Changing a nanobody against enamine/imine deaminase

The target, enamine/imine deaminase from Betaproteobacteria: MSISTSGPVTRHHVGARLSEIAIHHGTVYLAGQIPENSPGADMRVQTEEVLCHVERLLNEAGSSKAHILMCQIFIREAQDIAAMNAVWDAWIVPGHTPPRATVIAPAINPDYRIEVIVTAAQIAAD

The starting nanobody, numbered sequentially along its chain: QVQLVESGGGLVQVGGSLRLSCVVSGSVDSILFLGWYRQAPGKRREMVADIIGNGNLDYAGSVKGRFTISRDNAKKTSYLQMNNVKPEDTGVYYCRLFSSGIYWGQGTQVTVSS

Backbone model:
Amino acid sequence: MSISTSGPVTRHHVGARLSEIAIHHGTVYLAGQIPENSPGADMRVQTEEVLCHVERLLNEAGSSKAHILMCQIFIREAQDIAAMNAVWDAWIVPGHTPPRATVIAPAINPDYRIEVIVTAAQIAAD
Amino acid sequence: QVQLVESGGGLVQVGGSLRLSCVVSGSVDSILFLGWYRQAPGKRREMVADIIGNGNLDYAGSVKGRFTISRDNAKKTSYLQMNNVKPEDTGVYYCRLFSSGIYWGQGTQVTVSS
């Protein structure tokens, strides 16, 4: 894969409609992460998959789940929030919890209960 | 590689008991969830019971008071004790693990007959 370094923005997994990752001045922006491999599964399984996607992409971009600057979570139904939080609470790094917003905003695909948008800081090189 | 192998499934009479086992092999980072899902014919997989990282237990409402999940860390094994089984408990039972990835066993059939 060819990565452009000519401008101030670096992109990974560049598709026709979106890039999965954009990096600018040490800040990582991820495309919205969806449970594409677990459609119709319960909220626990879908949240697990989405957080696995987030962690994988952050690591690829030189970041980590301990370096998240903002996390926006969109869920389909209010009754799923406890299941989502159970996975989230087990997944986050104590002392490095990010700012987070969770709102009801149904994804277009009815089989998706959750979508997550993350920005993060790259790990500083010493 | 992480592998999960279930055993203990089979035929059980209504009101009877059955114990499922799931052996975890391979190198696993911090386990966040270790538990059991089931899939009845024509239905989606549903949660049955989970052990959350620090040992907290969670159960589906339909099995509370009848099923008990436990684990033996030395044997890297999860157990699902199924008591007072009902016809609606029939299905394929899958062990699952969440850590740095999501892992599923191949499933073990439980059939409740009268």
């Amino acid at each position: 894969m060819s990565i452009s370094t000519s401008g101030p923005v670096t992109r990974h997994h560049v598709g026709a409609r979106l890039s999965e990752i954009a990096i600018h001045h040490g800040t990582v922006y991820l495309a919205g992460q969806i449970p594409e491999n677990s459609p119709g599964a319960d909220m626990r399984v879908q949240t697990e998959e989405v957080l696995c996607h987030v962690e994988r992409l952050l690591n690829e971009a030189g970041s980590s789940k301990a370096h998240i600057l903002m996390c926006q979570i969109f869920i389909r139904e209010a009754q799923d929030i406890a299941a989502m939080n159970a996975v989230w609470d087990a997944w986050i790094v104590p002392g490095h919890t990010p700012p987070r917003a969770t709102v009801i905003a149904p994804a277009i695909n009815p089989d998706y209960r959750i979508e997550v948008i993350v920005t993060a800081a790259q790990i500083a090189a010493d | 590689q992480v592998q999960l192998v279930e055993s203990g499934g089979g035929l059980v009479q209504v009101g009877g008991s059955l114990r499922l086992s799931c052996v975890v092999s391979g190198s696993v980072d911090s386990i966040l969830f270790l538990g059991w899902y089931r899939q009845a014919p024509g239905k989606r997989r549903e949660m049955v019971a989970d052990i959350i990282g620090n040992g907290n237990l969670d159960y589906a409402g339909s099995v509370k008071g009848r099923f008990t999940i436990s684990r033996d860390n030395a044997k890297k094994t999860s157990y699902l004790q199924m008591n007072n089984v009902k016809p609606e408990d029939t299905g394929v039972y899958y062990c699952r693990l969440f850590s740095s990835g999501i892992y599923w066993g191949q499933g073990t059939q439980v059939t409740v007959s009268s």

All structures and binding outcomes here were computed predictions, not laboratory measurements.

The first mutant carried Leu34→Met in CDR1, where the leucine had no lasting contact with the target. Computed binding stayed about level. Methionine made no steady contact either, which probably explained the result, and the starting design remained the running best.

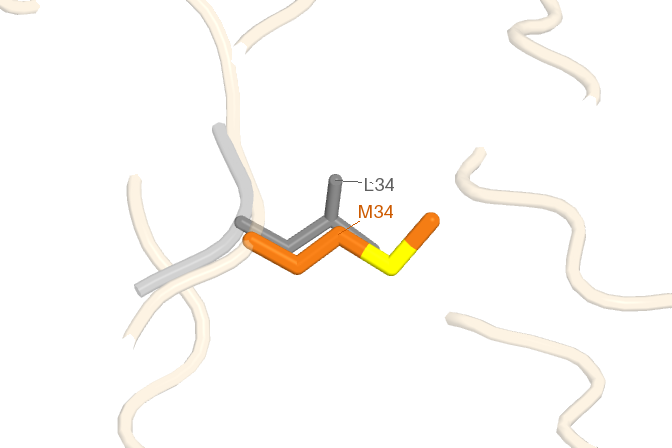
Leu34→Met, with the old side chain gray and the new one orange; target residues, blue when shown, are too distant to appear. These views use one predicted model apiece and draw its polar contacts as dashes; the discussion ignores those that don't recur across predictions.

Asp50→Tyr replaced a CDR2 residue that formed a salt bridge with target Arg44. The change was predicted to destabilize the complex severely, and the nanobody could not be placed reliably. A bulky, neutral ring presumably could not replace the carboxylate as the arginine's partner.

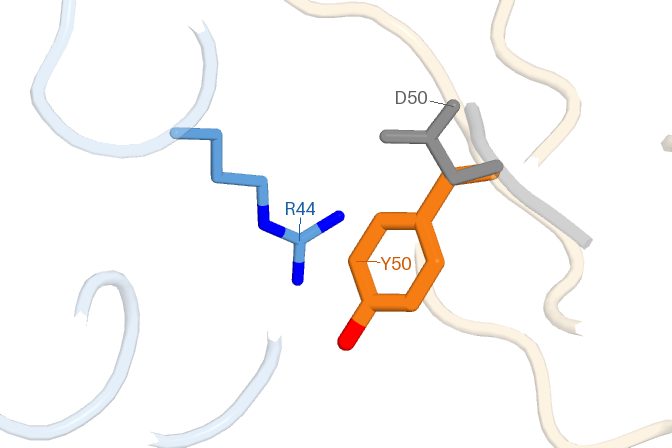
Asp50→Tyr, overlaid on the earlier pose beside target Arg44.

In CDR3, Phe98→Met altered a residue that lay against target Glu48, Cys52 and Val87. This was a far poorer predicted binder, with no dependable binding arrangement. Methionine is also hydrophobic, so the site likely needed the ring's breadth and rigidity as well.

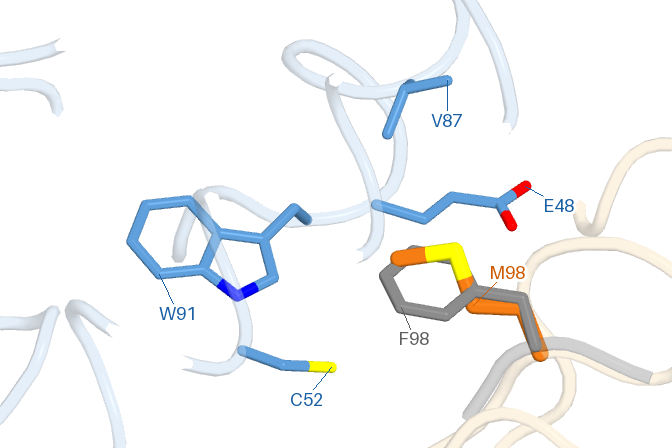
Phe98→Met on the earlier pose, with target Glu48, Cys52, Val87 and Trp91.

Phe33→Leu shrank a CDR1 side chain that rested on target Arg44, Val87 and Ala90. It was predicted to boost binding and became the running best. Leucine only grazed target Glu48, so the contacts did not explain the gain, though the ring may have been slightly too bulky here.

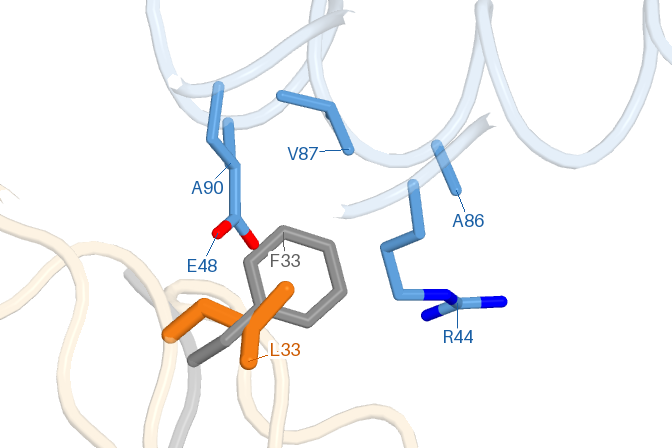
Phe33→Leu among target Arg44, Glu48, Ala86, Val87 and Ala90.

Next, Leu33→Arg put a positive charge where leucine had brushed target Glu48. Computed binding went down sharply, and no trustworthy pose emerged. Despite the nearby glutamate, a long, charged side chain probably fitted badly beside the target's nonpolar Val87 and positive Arg44.

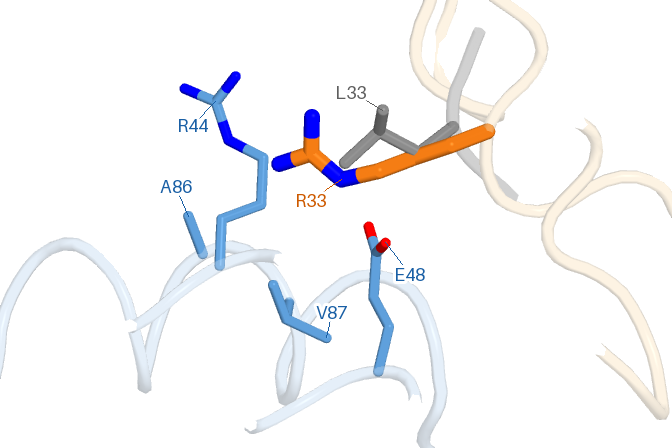
Leu33→Arg with target Arg44, Glu48, Ala86 and Val87.

Ser100→Thr added a methyl group to a CDR3 residue in faint contact with target Cys52. Predicted binding was essentially unchanged, and serine was kept. Threonine touched Cys52 just as lightly, suggesting that the methyl found little to pack against.

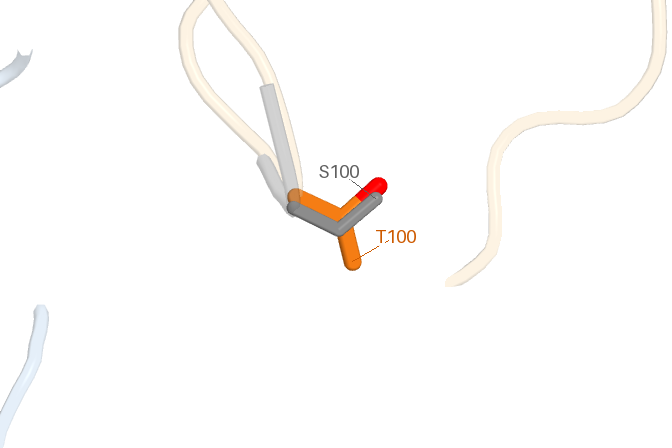
Ser100→Thr, with no target residue near enough to draw.

Phe98→Pro exchanged the CDR3 ring that sat against target Glu48, Cys52 and Val87. The change was predicted to diminish binding greatly, and the nanobody's placement became uncertain. Proline offers much less packing surface and may also have distorted the backbone.

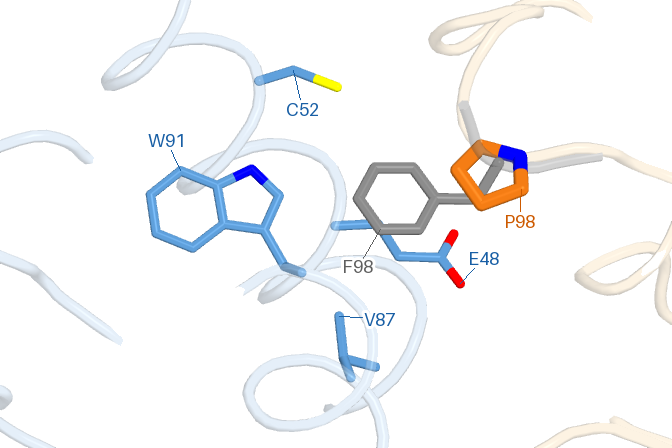
Phe98→Pro, superimposed on the earlier pose near target Glu48, Cys52, Val87 and Trp91.

In CDR2, Gly53→Ser gave a side chain to a residue that just reached target Ala90. The mutant was neither a better nor a poorer predicted binder and was set aside. Serine also skimmed Ala90, and the neighbouring binder residue Ile52 settled against that alanine, apparently too small an adjustment to matter.

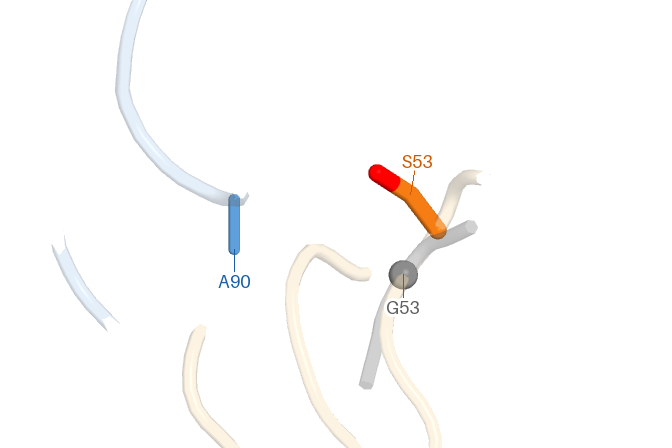
Gly53→Ser next to target Ala90.

One mutant combined Leu34→Met with Ile52→Phe. Leu34 had no steady target contact, while Ile52 in CDR2 lightly touched target Arg44, Ala86 and Ala90. The pair was predicted to stabilize the complex, and both changes entered the running best. Met34 still lacked a steady contact, but Phe52 packed against Ala86 and Ala90. Since Leu34→Met alone had made no difference earlier, the gain likely came from the ring covering these small helical alanines.

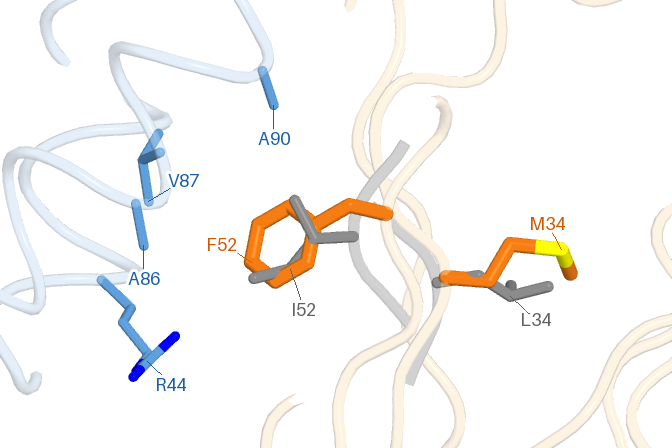
Ile52→Phe and Leu34→Met, with target Arg44, Ala86, Val87 and Ala90.

Phe52→Leu then replaced the ring lying on target Ala86 and Ala90. Computed binding went down, so phenylalanine stayed. Leucine kept only a glancing contact with Ala86 and, like isoleucine, seemed too small to span both alanines.

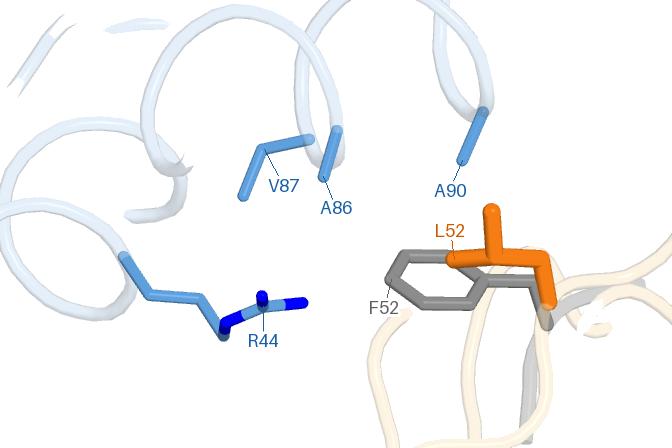
Phe52→Leu facing target Arg44, Ala86, Val87 and Ala90.

Leu33→Ile moved the branch point of the CDR1 side chain that grazed target Glu48. This mutant was a better predicted binder and became the running best. Isoleucine packed against target Val87 and Ala90. Branching nearer the backbone probably recovered nonpolar contacts of the original phenylalanine without its bulk.

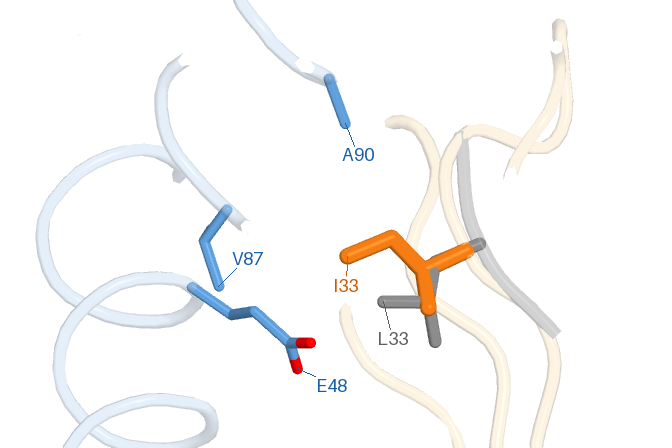
Leu33→Ile with target Glu48, Val87 and Ala90.

Ser30→Arg changed a CDR1 residue that had no consistent partner on the target. Computed binding hardly moved, and the change was not kept. Arginine found no steady partner either, as expected for a position outside the main interface.

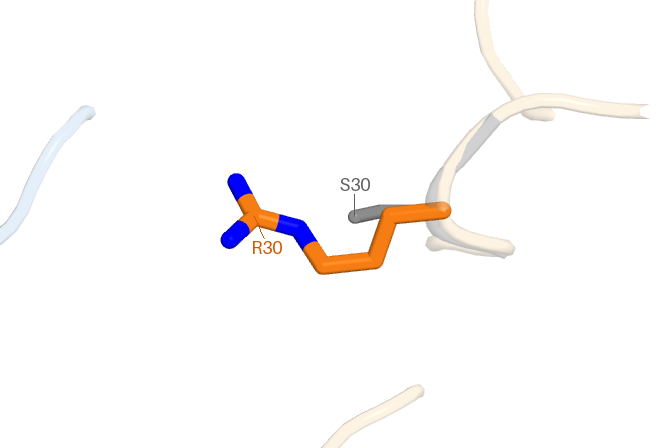
Ser30→Arg, with no target residue within drawing distance.

Asp29→Ser and Ile102→Leu were made together. Asp29 in CDR1 had no lasting target contact, whereas Ile102 in CDR3 lay on target Glu48, Glu49 and Cys52. The complex was predicted to be about as stable as before, and neither change was retained. Ser29 made no steady contact, and Leu102 packed only against Glu48, suggesting that this position tolerated some loss of packing.

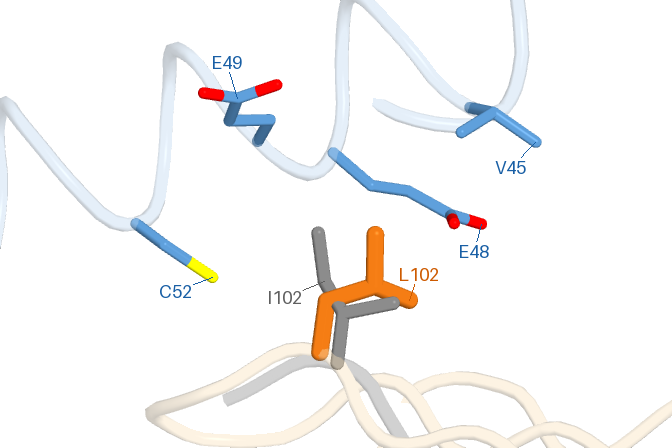
Ile102→Leu beside target Val45, Glu48, Glu49 and Cys52.

Another mutant paired Leu32→Val with Phe98→Val. Leu32 in CDR1 rested on target Trp91, and Phe98 by now touched target Glu48, Cys52, Val87 and Trp91. Together the changes were predicted to diminish binding substantially. The nanobody took a different pose, with Val32 against target Asn37, Ser38 and Glu49, and Val98 just brushing Val45 and Glu48. Shortening both side chains may have undone the packing around Trp91, although their separate effects could not be distinguished.

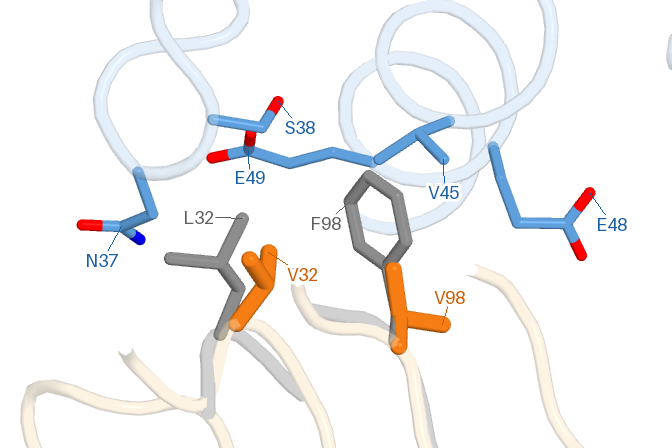
Leu32→Val and Phe98→Val, with the old binder laid onto the new pose near target Asn37, Ser38, Val45, Glu48 and Glu49.

Phe52→Trp enlarged the CDR2 ring that covered target Ala86 and Ala90. The result was a much poorer predicted binder. Tryptophan held on to Ala86 but lost Ala90, perhaps because its fused rings could not sit as closely along the helix.

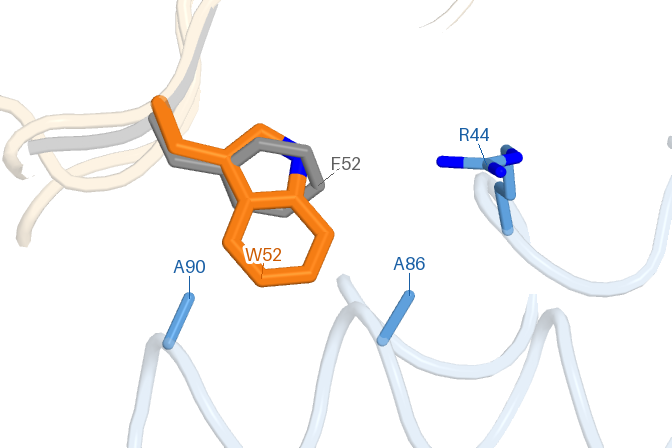
Phe52→Trp with target Arg44, Ala86 and Ala90.

Arg96→His and Phe98→Lys changed two CDR3 residues at once. Arg96 formed a salt bridge with target Glu48, while Phe98 packed against Glu48, Cys52, Val87 and Trp91. Computed binding fell steeply, leaving no credible pose. Histidine is shorter than arginine and mostly neutral, and lysine brings charge to a largely nonpolar patch, so either or both could have been responsible.

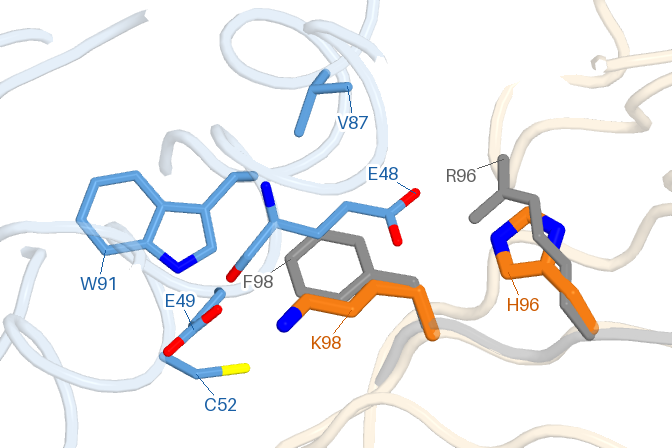
Arg96→His and Phe98→Lys on the earlier pose, with target Glu48, Glu49, Cys52, Val87 and Trp91.

Ile33→Phe restored the starting residue where isoleucine lay against target Val87 and Ala90. It was predicted to destabilize the complex greatly, and the binding mode could no longer be modelled with confidence. The starting design had accommodated Phe33, so context evidently mattered. One possibility was crowding with binder Phe52, which now also covered Ala90.

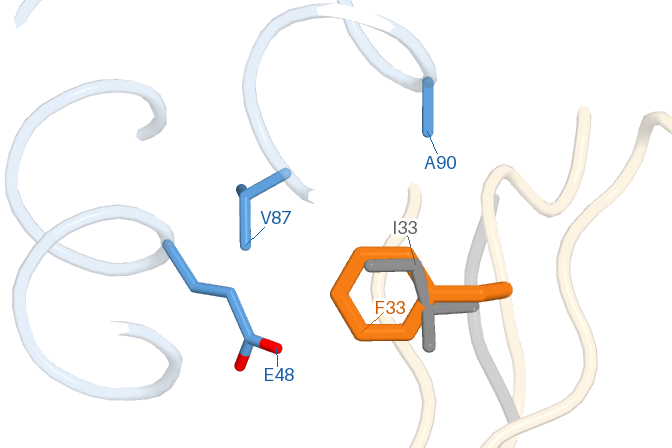
Ile33→Phe near target Glu48, Val87 and Ala90.

Ser30→Arg was also combined with Ile102→Leu. Ser30 had no steady target contact, and Ile102 touched target Glu48, Glu49 and Cys52. Predicted binding was much the same, and the running best stood. Arg30 came near the like-charged target Lys65, and Leu102 again packed only against Glu48, but these peripheral differences seemed to cost little.

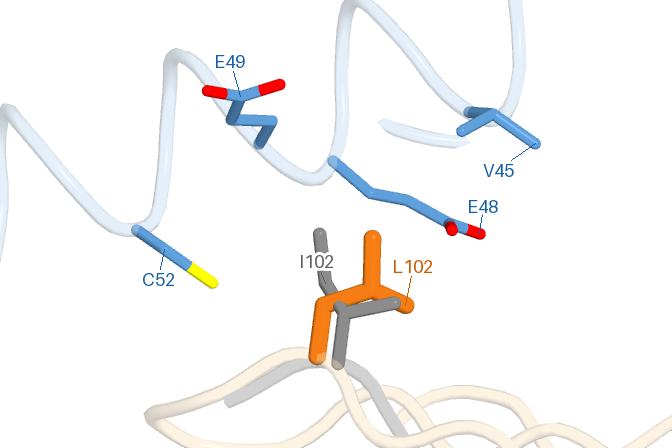
Ile102→Leu with target Val45, Glu48, Glu49 and Cys52.

The best design overall carried Phe33→Ile, Leu34→Met and Ile52→Phe. It was a far better predicted binder than the start, with an interface modelled at moderate confidence.

Its sequence: QVQLVESGGGLVQVGGSLRLSCVVSGSVDSILIMGWYRQAPGKRREMVADIFGNGNLDYAGSVKGRFTISRDNAKKTSYLQMNNVKPEDTGVYYCRLFSSGIYWGQGTQVTVSS

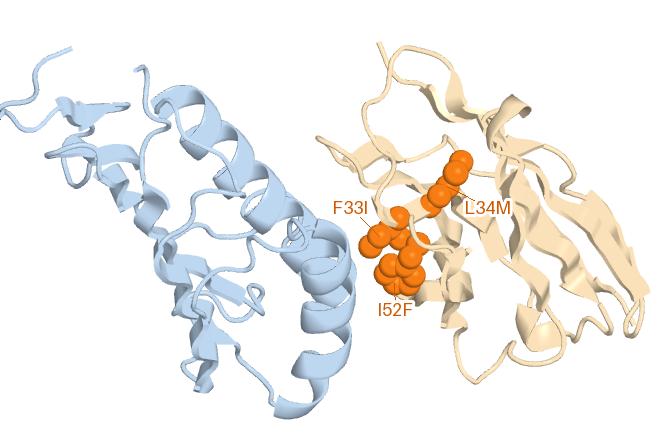
The whole final complex, with the target pale blue, the binder pale orange and the side chains changed from the start as orange spheres.

The predictions favored closely fitted nonpolar side chains against the target's helices. These were isoleucine at binder position 33 on Val87 and Ala90, phenylalanine at 52 across Ala86 and Ala90, and phenylalanine at 98 on Glu48, Cys52, Val87 and Trp91, with binder Leu32 also on Trp91. They also favored complementary charges, with binder Asp50 and Asp58 pairing with target Arg44, and binder Arg96 with target Glu48, although only Asp50 was changed alone. Framework contacts were modelled but never varied: binder Tyr37 hydrogen-bonded to target Asp42, Tyr37 and Trp104 lay on target Val45, Met47 lay on target Arg44, and the binder's own Arg44 hydrogen-bonded to the backbone of target Gly40.

The changes tried at binder positions 29, 30, 34, 53, 100 and 102 made little computed difference. The predictions argued against trading Asp50 for tyrosine, removing the ring at 98, using leucine or tryptophan at 52, and placing arginine at 33, or phenylalanine there alongside Phe52.